The target is a GntR family transcriptional regulator from Streptomycetaceae.

Target sequence: MEYEYVRIANDLQRQIESGKIPAGGKLPGEIELADVYRVSAGTVRRAVRELRERGLVGTLPAKGTYVLGKRDST

Starting minibinder sequence: SNEPYDPATEAEARMLARILGFLVRQIVKFFREGDAVGRRSLEATFFELVRDYQRHPSAKLRAVANRYLRIYERDTRPFTQ

Structure prediction before any mutation:
Amino acid sequence: MEYEYVRIANDLQRQIESGKIPAGGKLPGEIELADVYRVSAGTVRRAVRELRERGLVGTLPAKGTYVLGKRDST
Amino acid sequence: SNEPYDPATEAEARMLARILGFLVRQIVKFFREGDAVGRRSLEATFFELVRDYQRHPSAKLRAVANRYLRIYERDTRPFTQ
Repeated sequence: MEYEYVRIANDLQRQIESGKIPAGGKLPGEIELADVYRVSAGTVRRAVRELRERGLVGTLPAKGTYVLGKRDST
Repeated sequence: SNEPYDPATEAEARMLARILGFLVRQIVKFFREGDAVGRRSLEATFFELVRDYQRHPSAKLRAVANRYLRIYERDTRPFTQ
């Protein structure tokens, strides 16, 4: 069984990788994502944290979360 | 006697530098590839962040924004003459 936050993180990662959410783009806010996925804001925060740990996004307080895509290995 | 130490501000400064650095590298990549649509989209994001952080109350965060603006100008100069 897969936790809801992992499922959401995997779905967002697929959108980042396909370009549906473009590299350098800003993710929708937590409230909007919670509405889209029909989950709590807490579940969205965990999903976004998972993406951050994967190196796919970075978050700035009061600004939002930005798609980093693939990290530069150099 | 300058800005007091604040772990949250330090963490924000590191993340801002990471995001702005990524944006500059991707902007330069799009310049090299001739992808003007992708480039303009990333430049809009980059300059929005730089503008906002240039007015930030923290001198540390203002310095990061100003540093990456200079890096952007240096690294894009071959393409923008």

All structures and binding effects described here are predicted by computation, and none is measured.

Candidate 1. The starting design is the first template. What does E12M do in the binder's first helix, where Glu12 rests against target Pro61?

Prediction: The substitution is expected to be neutral, and the template stays. Met12 also meets Pro61, while binder Phe22 gains contact with target Ala23 and Gly24, and binder Leu23 with Gly24. Lying against the proline ring apparently needs no charge.

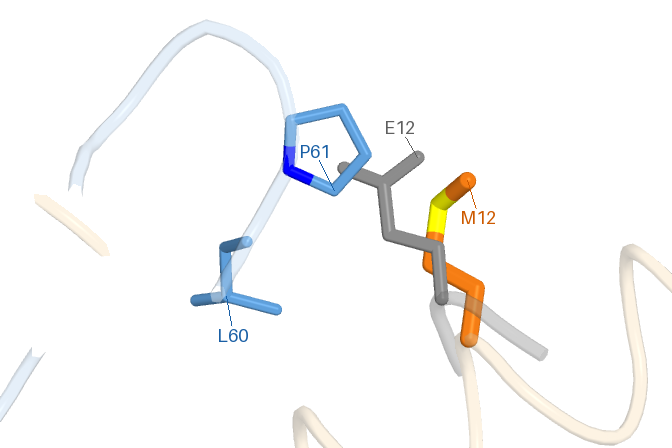
E12M beside target Leu60 and Pro61, with the old side chain in gray, the new one in orange and target residues in blue. Here and below, any dashes link polar atoms that lie close in one sampled model; the text follows the consensus of the predictions, so the two can differ.

Candidate 2. Binder Ile19, in the first helix, lies against target Gly58, Leu60 and Tyr66. How does I19E fare?

Prediction: This candidate is a poorer predicted binder, so Ile19 stays. Glu19 keeps Tyr66 and reaches target Gly24 but leaves Gly58 and Leu60. Nearby contacts shift too, with binder Phe22 trading target Leu68 for Ala23 and Gly24. A carboxylate is costly to remove from water and probably suits these largely nonpolar strand residues poorly.

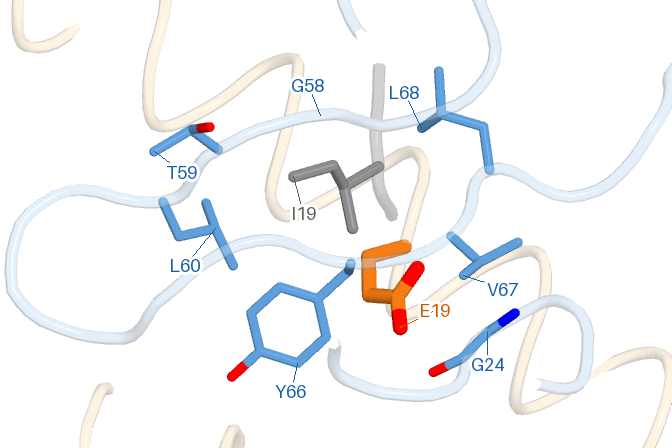
I19E with target Gly24, Gly58, Leu60 and Tyr66.

Candidate 3. What follows from M15F, given that Met15 in the binder's first helix covers target Gly58 and Leu60?

Prediction: Predicted affinity decreases, and the template keeps Met15. Phe15 only grazes target Thr59 and Leu60, while binder Ile19 loses target Gly58 and binder Leu42 loses target Gly24. A rigid ring seems unable to settle against the strand as flexible methionine does.

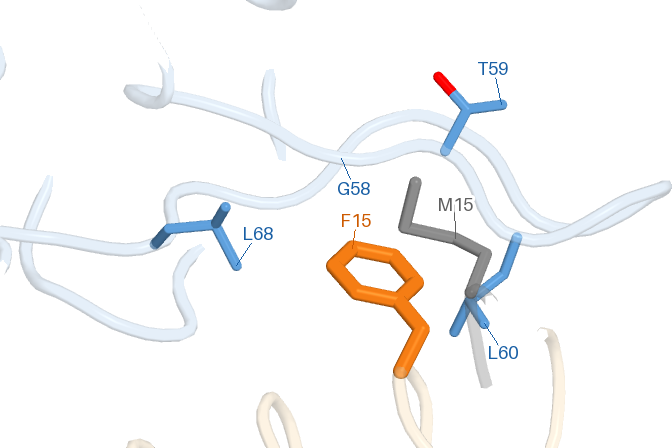
M15F near target Gly58, Thr59, Leu60 and Leu68.

Candidate 4. How does I19T affect binding, with threonine replacing the isoleucine that touches target Gly58, Leu60 and Tyr66?

Prediction: It is predicted to be harmless, though it is not carried forward. Thr19 touches target Leu60, Tyr66 and Leu68. Binder Arg18 adds a hydrogen bond to the backbone of target Gly55, and binder Phe22 reaches target Ala23 and Gly24. Threonine branches close to the backbone, as isoleucine does, which may preserve the fit despite its hydroxyl.

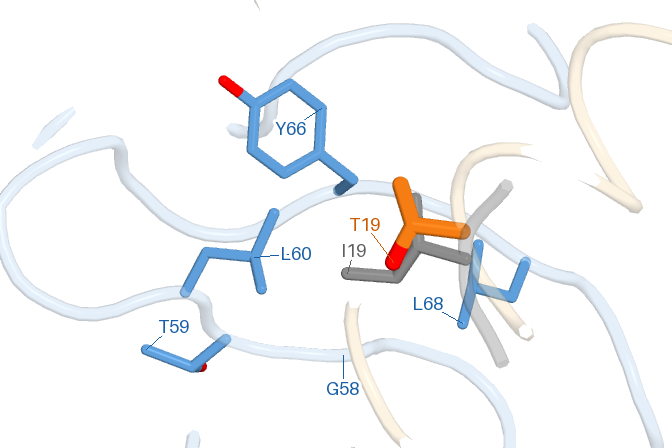
I19T with target Gly58, Leu60, Tyr66 and Leu68.

Candidate 5. Arg18, in the binder's first helix, leans on target Leu68. What is the effect of R18Y?

Prediction: Predicted affinity is about the same, leaving the template as it is. Tyr18 still meets Leu68, and binder Phe22 picks up target Ala23. An aromatic ring can presumably cover the leucine about as well as arginine does.

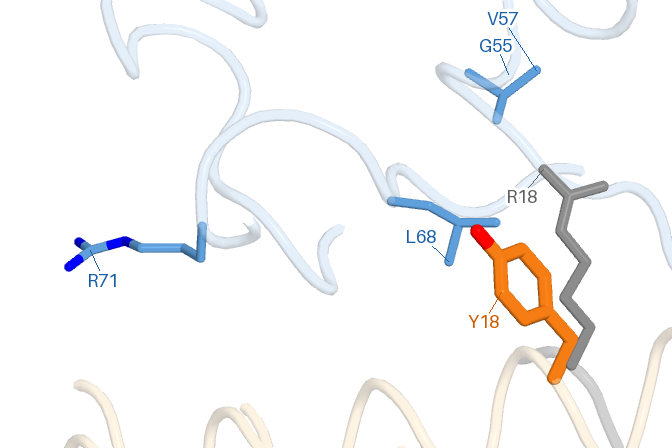
R18Y beside target Gly55, Val57, Leu68 and Arg71.

Candidate 6. One helical turn along, binder Phe22 also touches target Leu68. What happens with F22W?

Prediction: The candidate is predicted to bind about as tightly as the template, which is retained. Trp22 contacts target Ala23 and Leu68 and forms a hydrogen bond to the Leu68 backbone. Any benefit from that bond may be offset by the cost of accommodating a larger ring.

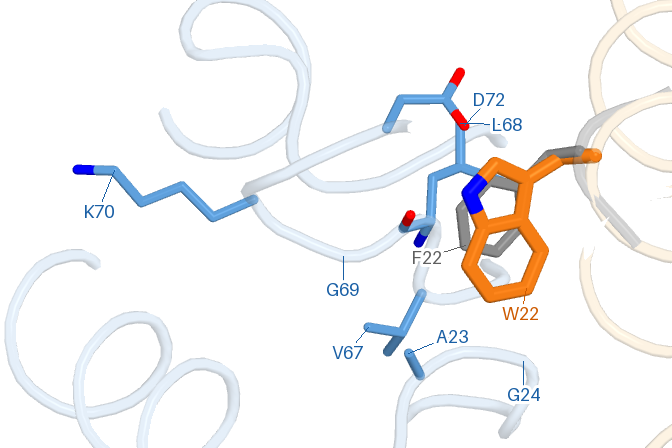
F22W with target Ala23, Gly24, Val67 and Leu68.

Candidate 7. Does E12N matter, with a shorter, uncharged side chain replacing the glutamate that meets target Pro61?

Prediction: The modelled effect is neutral, and Glu12 remains. Asn12 keeps the proline contact. Binder Leu23 and Gln26 reach target Gly24 and Ala23 respectively, while binder Ile19 loses target Gly58. Glutamate, methionine and asparagine all fare alike, suggesting an undemanding position.

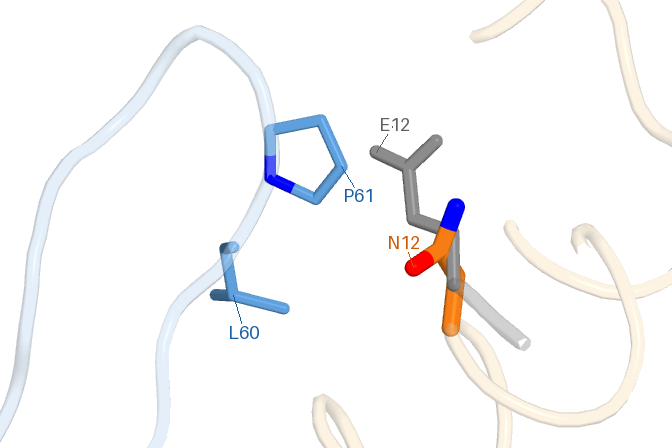
E12N next to target Leu60 and Pro61.

Candidate 8. R18K exchanges the arginine lying on target Leu68 for another positive residue. How does it compare?

Prediction: This is a better predicted binder, and it becomes the template. Lys18 keeps Leu68, binder Phe22 adds target Ala23 and Gly24, and binder Leu23 adds Gly24. Slender lysine may fit more easily than arginine or tyrosine. However, the same added contacts appear with the neutral E12M, so they do not explain the gain by themselves.

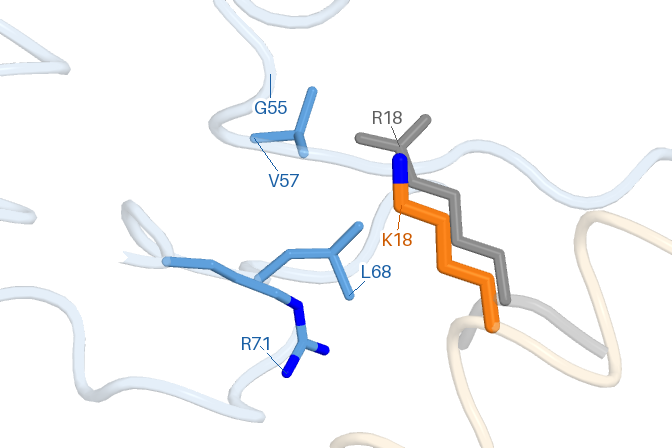
R18K near target Gly55, Val57, Leu68 and Arg71.

Candidate 9. Phe30, late in the binder's first helix, has no stable contact with the target. What does F30R do?

Prediction: Predicted affinity increases, so Arg30 joins Lys18 in the template. The arginine only brushes target Ala23, too little to account for the result. Removing a large aromatic group from the edge of the site may matter more than any new interaction.

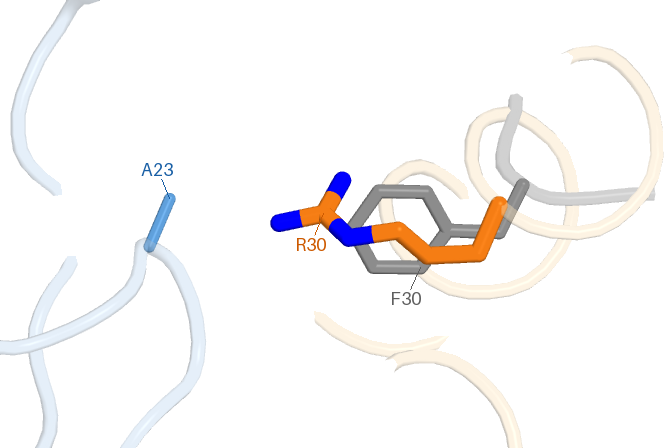
F30R beside target Ala23.

Candidate 10. In this template, binder Phe22 touches target Ala23, Gly24 and Leu68. What comes of F22V?

Prediction: The candidate is predicted to bind more tightly, and Val22 is carried forward with Lys18 and Arg30. Valine keeps Ala23 and Leu68 while giving up Gly24. A compact nonpolar side chain probably sits between these two target loops more comfortably than a ring, even though it reaches less of the surface.

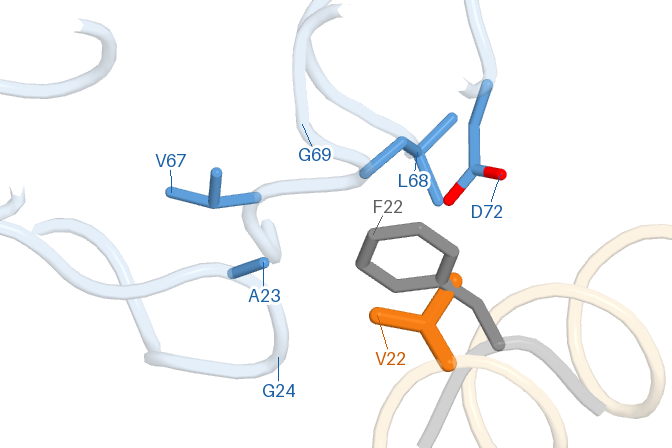
F22V with target Ala23, Gly24, Val67 and Leu68.

Candidate 11. With binder Val22 now between target Ala23 and Leu68, how does V22H fare?

Prediction: The substitution is predicted to be deleterious, and Val22 stays. His22 touches both residues and forms a hydrogen bond to the Leu68 backbone. As with tryptophan, that bond brings no net advantage. The likely drawbacks are the return of a ring and the partial burial of its polar atoms.

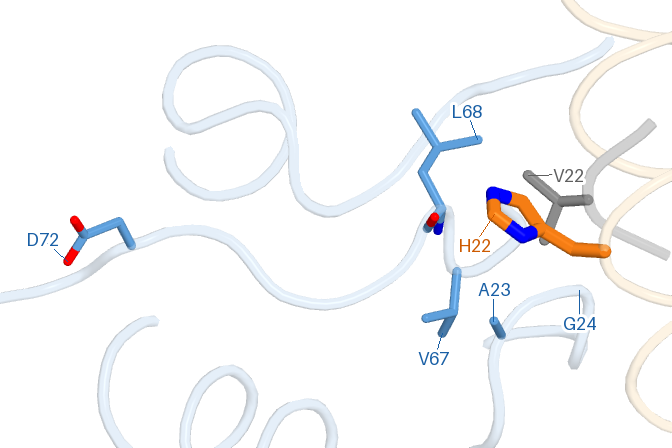
V22H among target Ala23, Gly24, Val67 and Leu68.

Candidate 12. Binder Arg30 makes only a glancing contact in the current template, with target Pro22. Does R30V change anything?

Prediction: Computed affinity holds roughly steady, so the template keeps Arg30. Val30 has no lasting target contact, and binder Leu42 loses target Gly24. Since valine serves about as well as arginine, the earlier gain here plausibly comes from removing phenylalanine rather than adding charge.

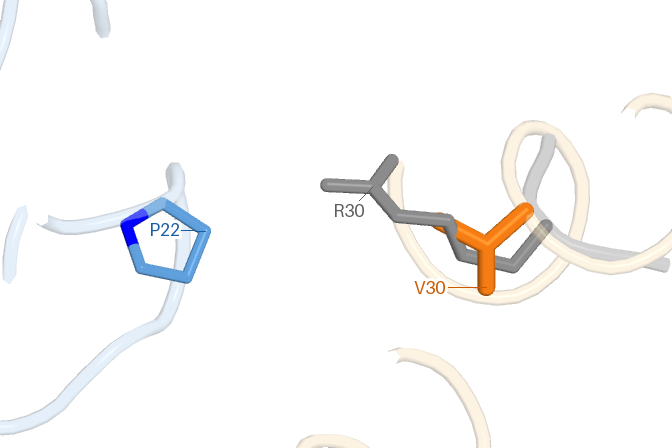
R30V near target Pro22.

Candidate 13. Binder Met15 still covers target Gly58 and Leu60. What does M15F do in a template carrying R18K+F22V+F30R?

Prediction: It yields a far poorer predicted binder and is set aside. Phe15 touches Gly58 but not Leu60, and binder Val22 comes away from target Leu68. A loss in two backgrounds suggests that this position depends on methionine's shape and flexibility, beyond its nonpolar character.

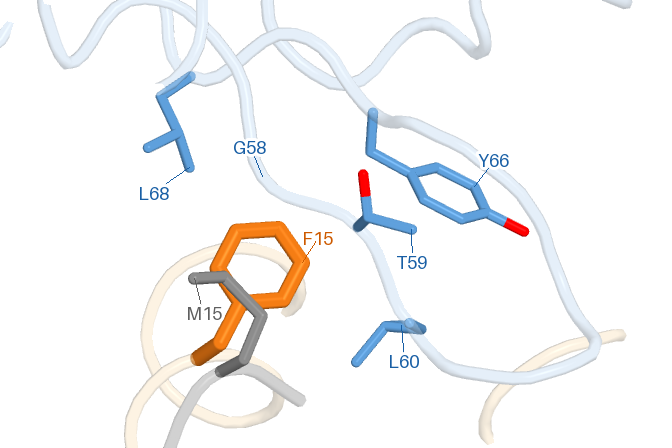
M15F with target Gly58, Leu60, Tyr66 and Leu68.

Candidate 14. Leu23, in the binder's first helix, sits against target Gly24. What is the result of L23T?

Prediction: The change is predicted to be neutral, and Leu23 is retained. Thr23 stays against Gly24 and adds a hydrogen bond to its backbone. That bond may simply repay the cost of separating both partners from water.

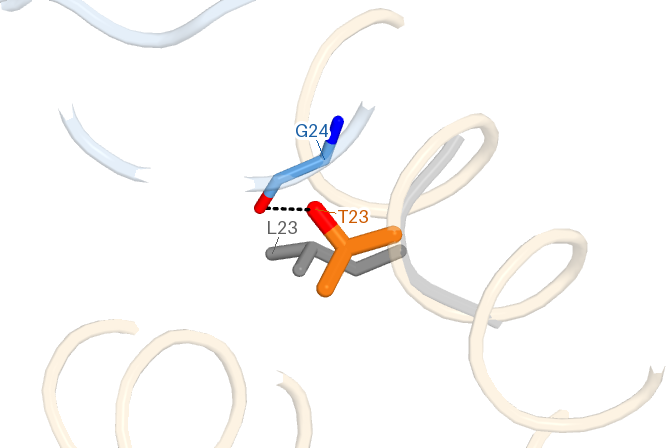
L23T beside target Gly24.

Candidate 15. In the binder's second helix, Asp52 lies against target Lys63 and forms a salt bridge with it. How does D52Y compare?

Prediction: Predicted affinity is essentially unchanged, and the template stands. Tyr52 rests against Lys63, which now forms a salt bridge with binder Glu48. This neighboring acid may compensate for the missing aspartate, so the result does not show that charge pairing is dispensable.

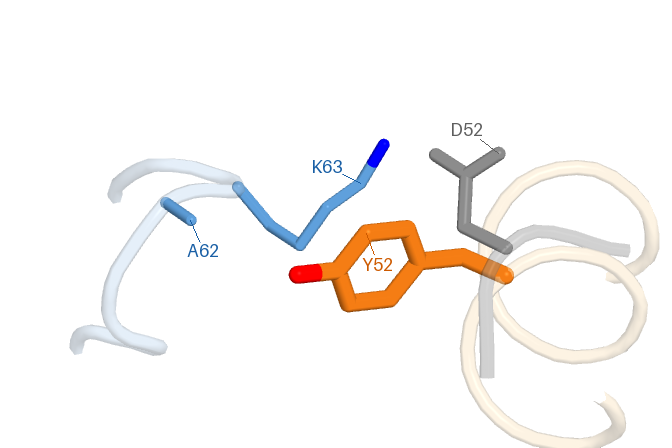
D52Y next to target Ala62 and Lys63.

Candidate 16. Binder Ile19 now contacts target Leu60 and Tyr66. What happens with I19Q?

Prediction: The candidate is predicted to bind much more weakly, so Ile19 remains. Gln19 keeps Tyr66 and forms a hydrogen bond to the backbone of target Val67, but loses Leu60. Glutamate also loses that contact, whereas threonine keeps it. Because glutamine is uncharged, the shared problem is probably a long side chain with a polar tip that fails to cover the leucine.

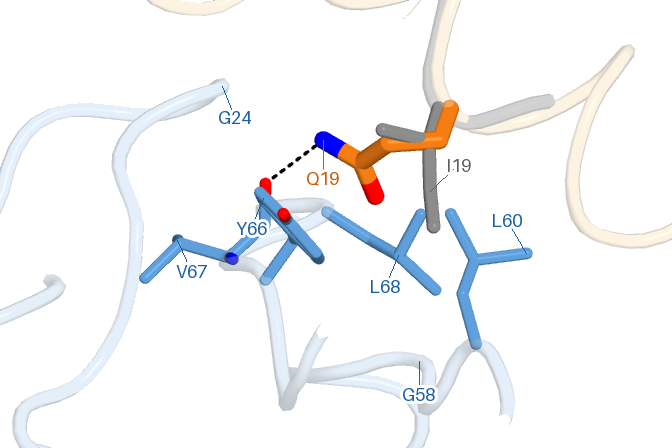
I19Q with target Leu60, Tyr66, Val67 and Leu68.

Candidate 17. Thr45, in the binder's second helix, touches target Tyr66. What does T45I bring?

Prediction: The substitution is predicted to be harmless but offers no clear gain, and Thr45 stays. Ile45 meets the same tyrosine. Both side chains branch near the backbone and presumably present a similar surface to its ring.

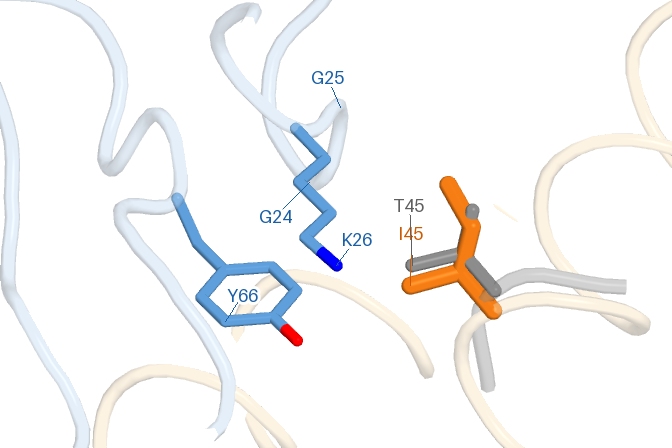
T45I near target Gly24, Gly25, Lys26 and Tyr66.

The best design overall is candidate 10, which carries R18K+F22V+F30R. It is a far better predicted binder than the starting design, and its interface is modelled with confidence.

Final sequence: SNEPYDPATEAEARMLAKILGVLVRQIVKRFREGDAVGRRSLEATFFELVRDYQRHPSAKLRAVANRYLRIYERDTRPFTQ

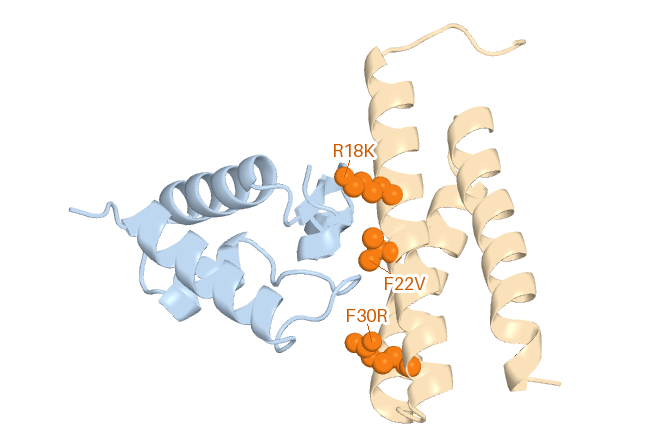
The whole final complex, with the target in pale blue, the binder in pale orange and the side chains of R18K+F22V+F30R as orange spheres.

The predictions favor a binder that covers the target's strand residues Gly58, Leu60 and Tyr66 with well-fitted, mostly nonpolar side chains. Binder Met15, Leu16 and Ile19 supply these from the first helix, with Thr45 and Leu49 from the second. Position 15 does better with flexible methionine than with phenylalanine, and position 19 suits a compact, branched residue, isoleucine or threonine, that stays on target Leu60. Beside this patch, the favored choices are lysine at binder position 18, against target Leu68, and small, nonpolar valine at position 22, between target Ala23 and Leu68.

The surrounding binder positions 12, 23, 45 and 52 tolerate the substitutions tried, although an acid near target Lys63 may be worth keeping. Binder Leu16, Leu49, Gln26, Leu42 and Tyr53 also touch the target, but their preferences are untested. The predictions argue against phenylalanine at binder positions 15 and 30, glutamate or glutamine at 19, and rings at 22. They also give no reason to trade a good nonpolar fit for a hydrogen bond to the target's backbone, since no candidate that adds one improves predicted affinity.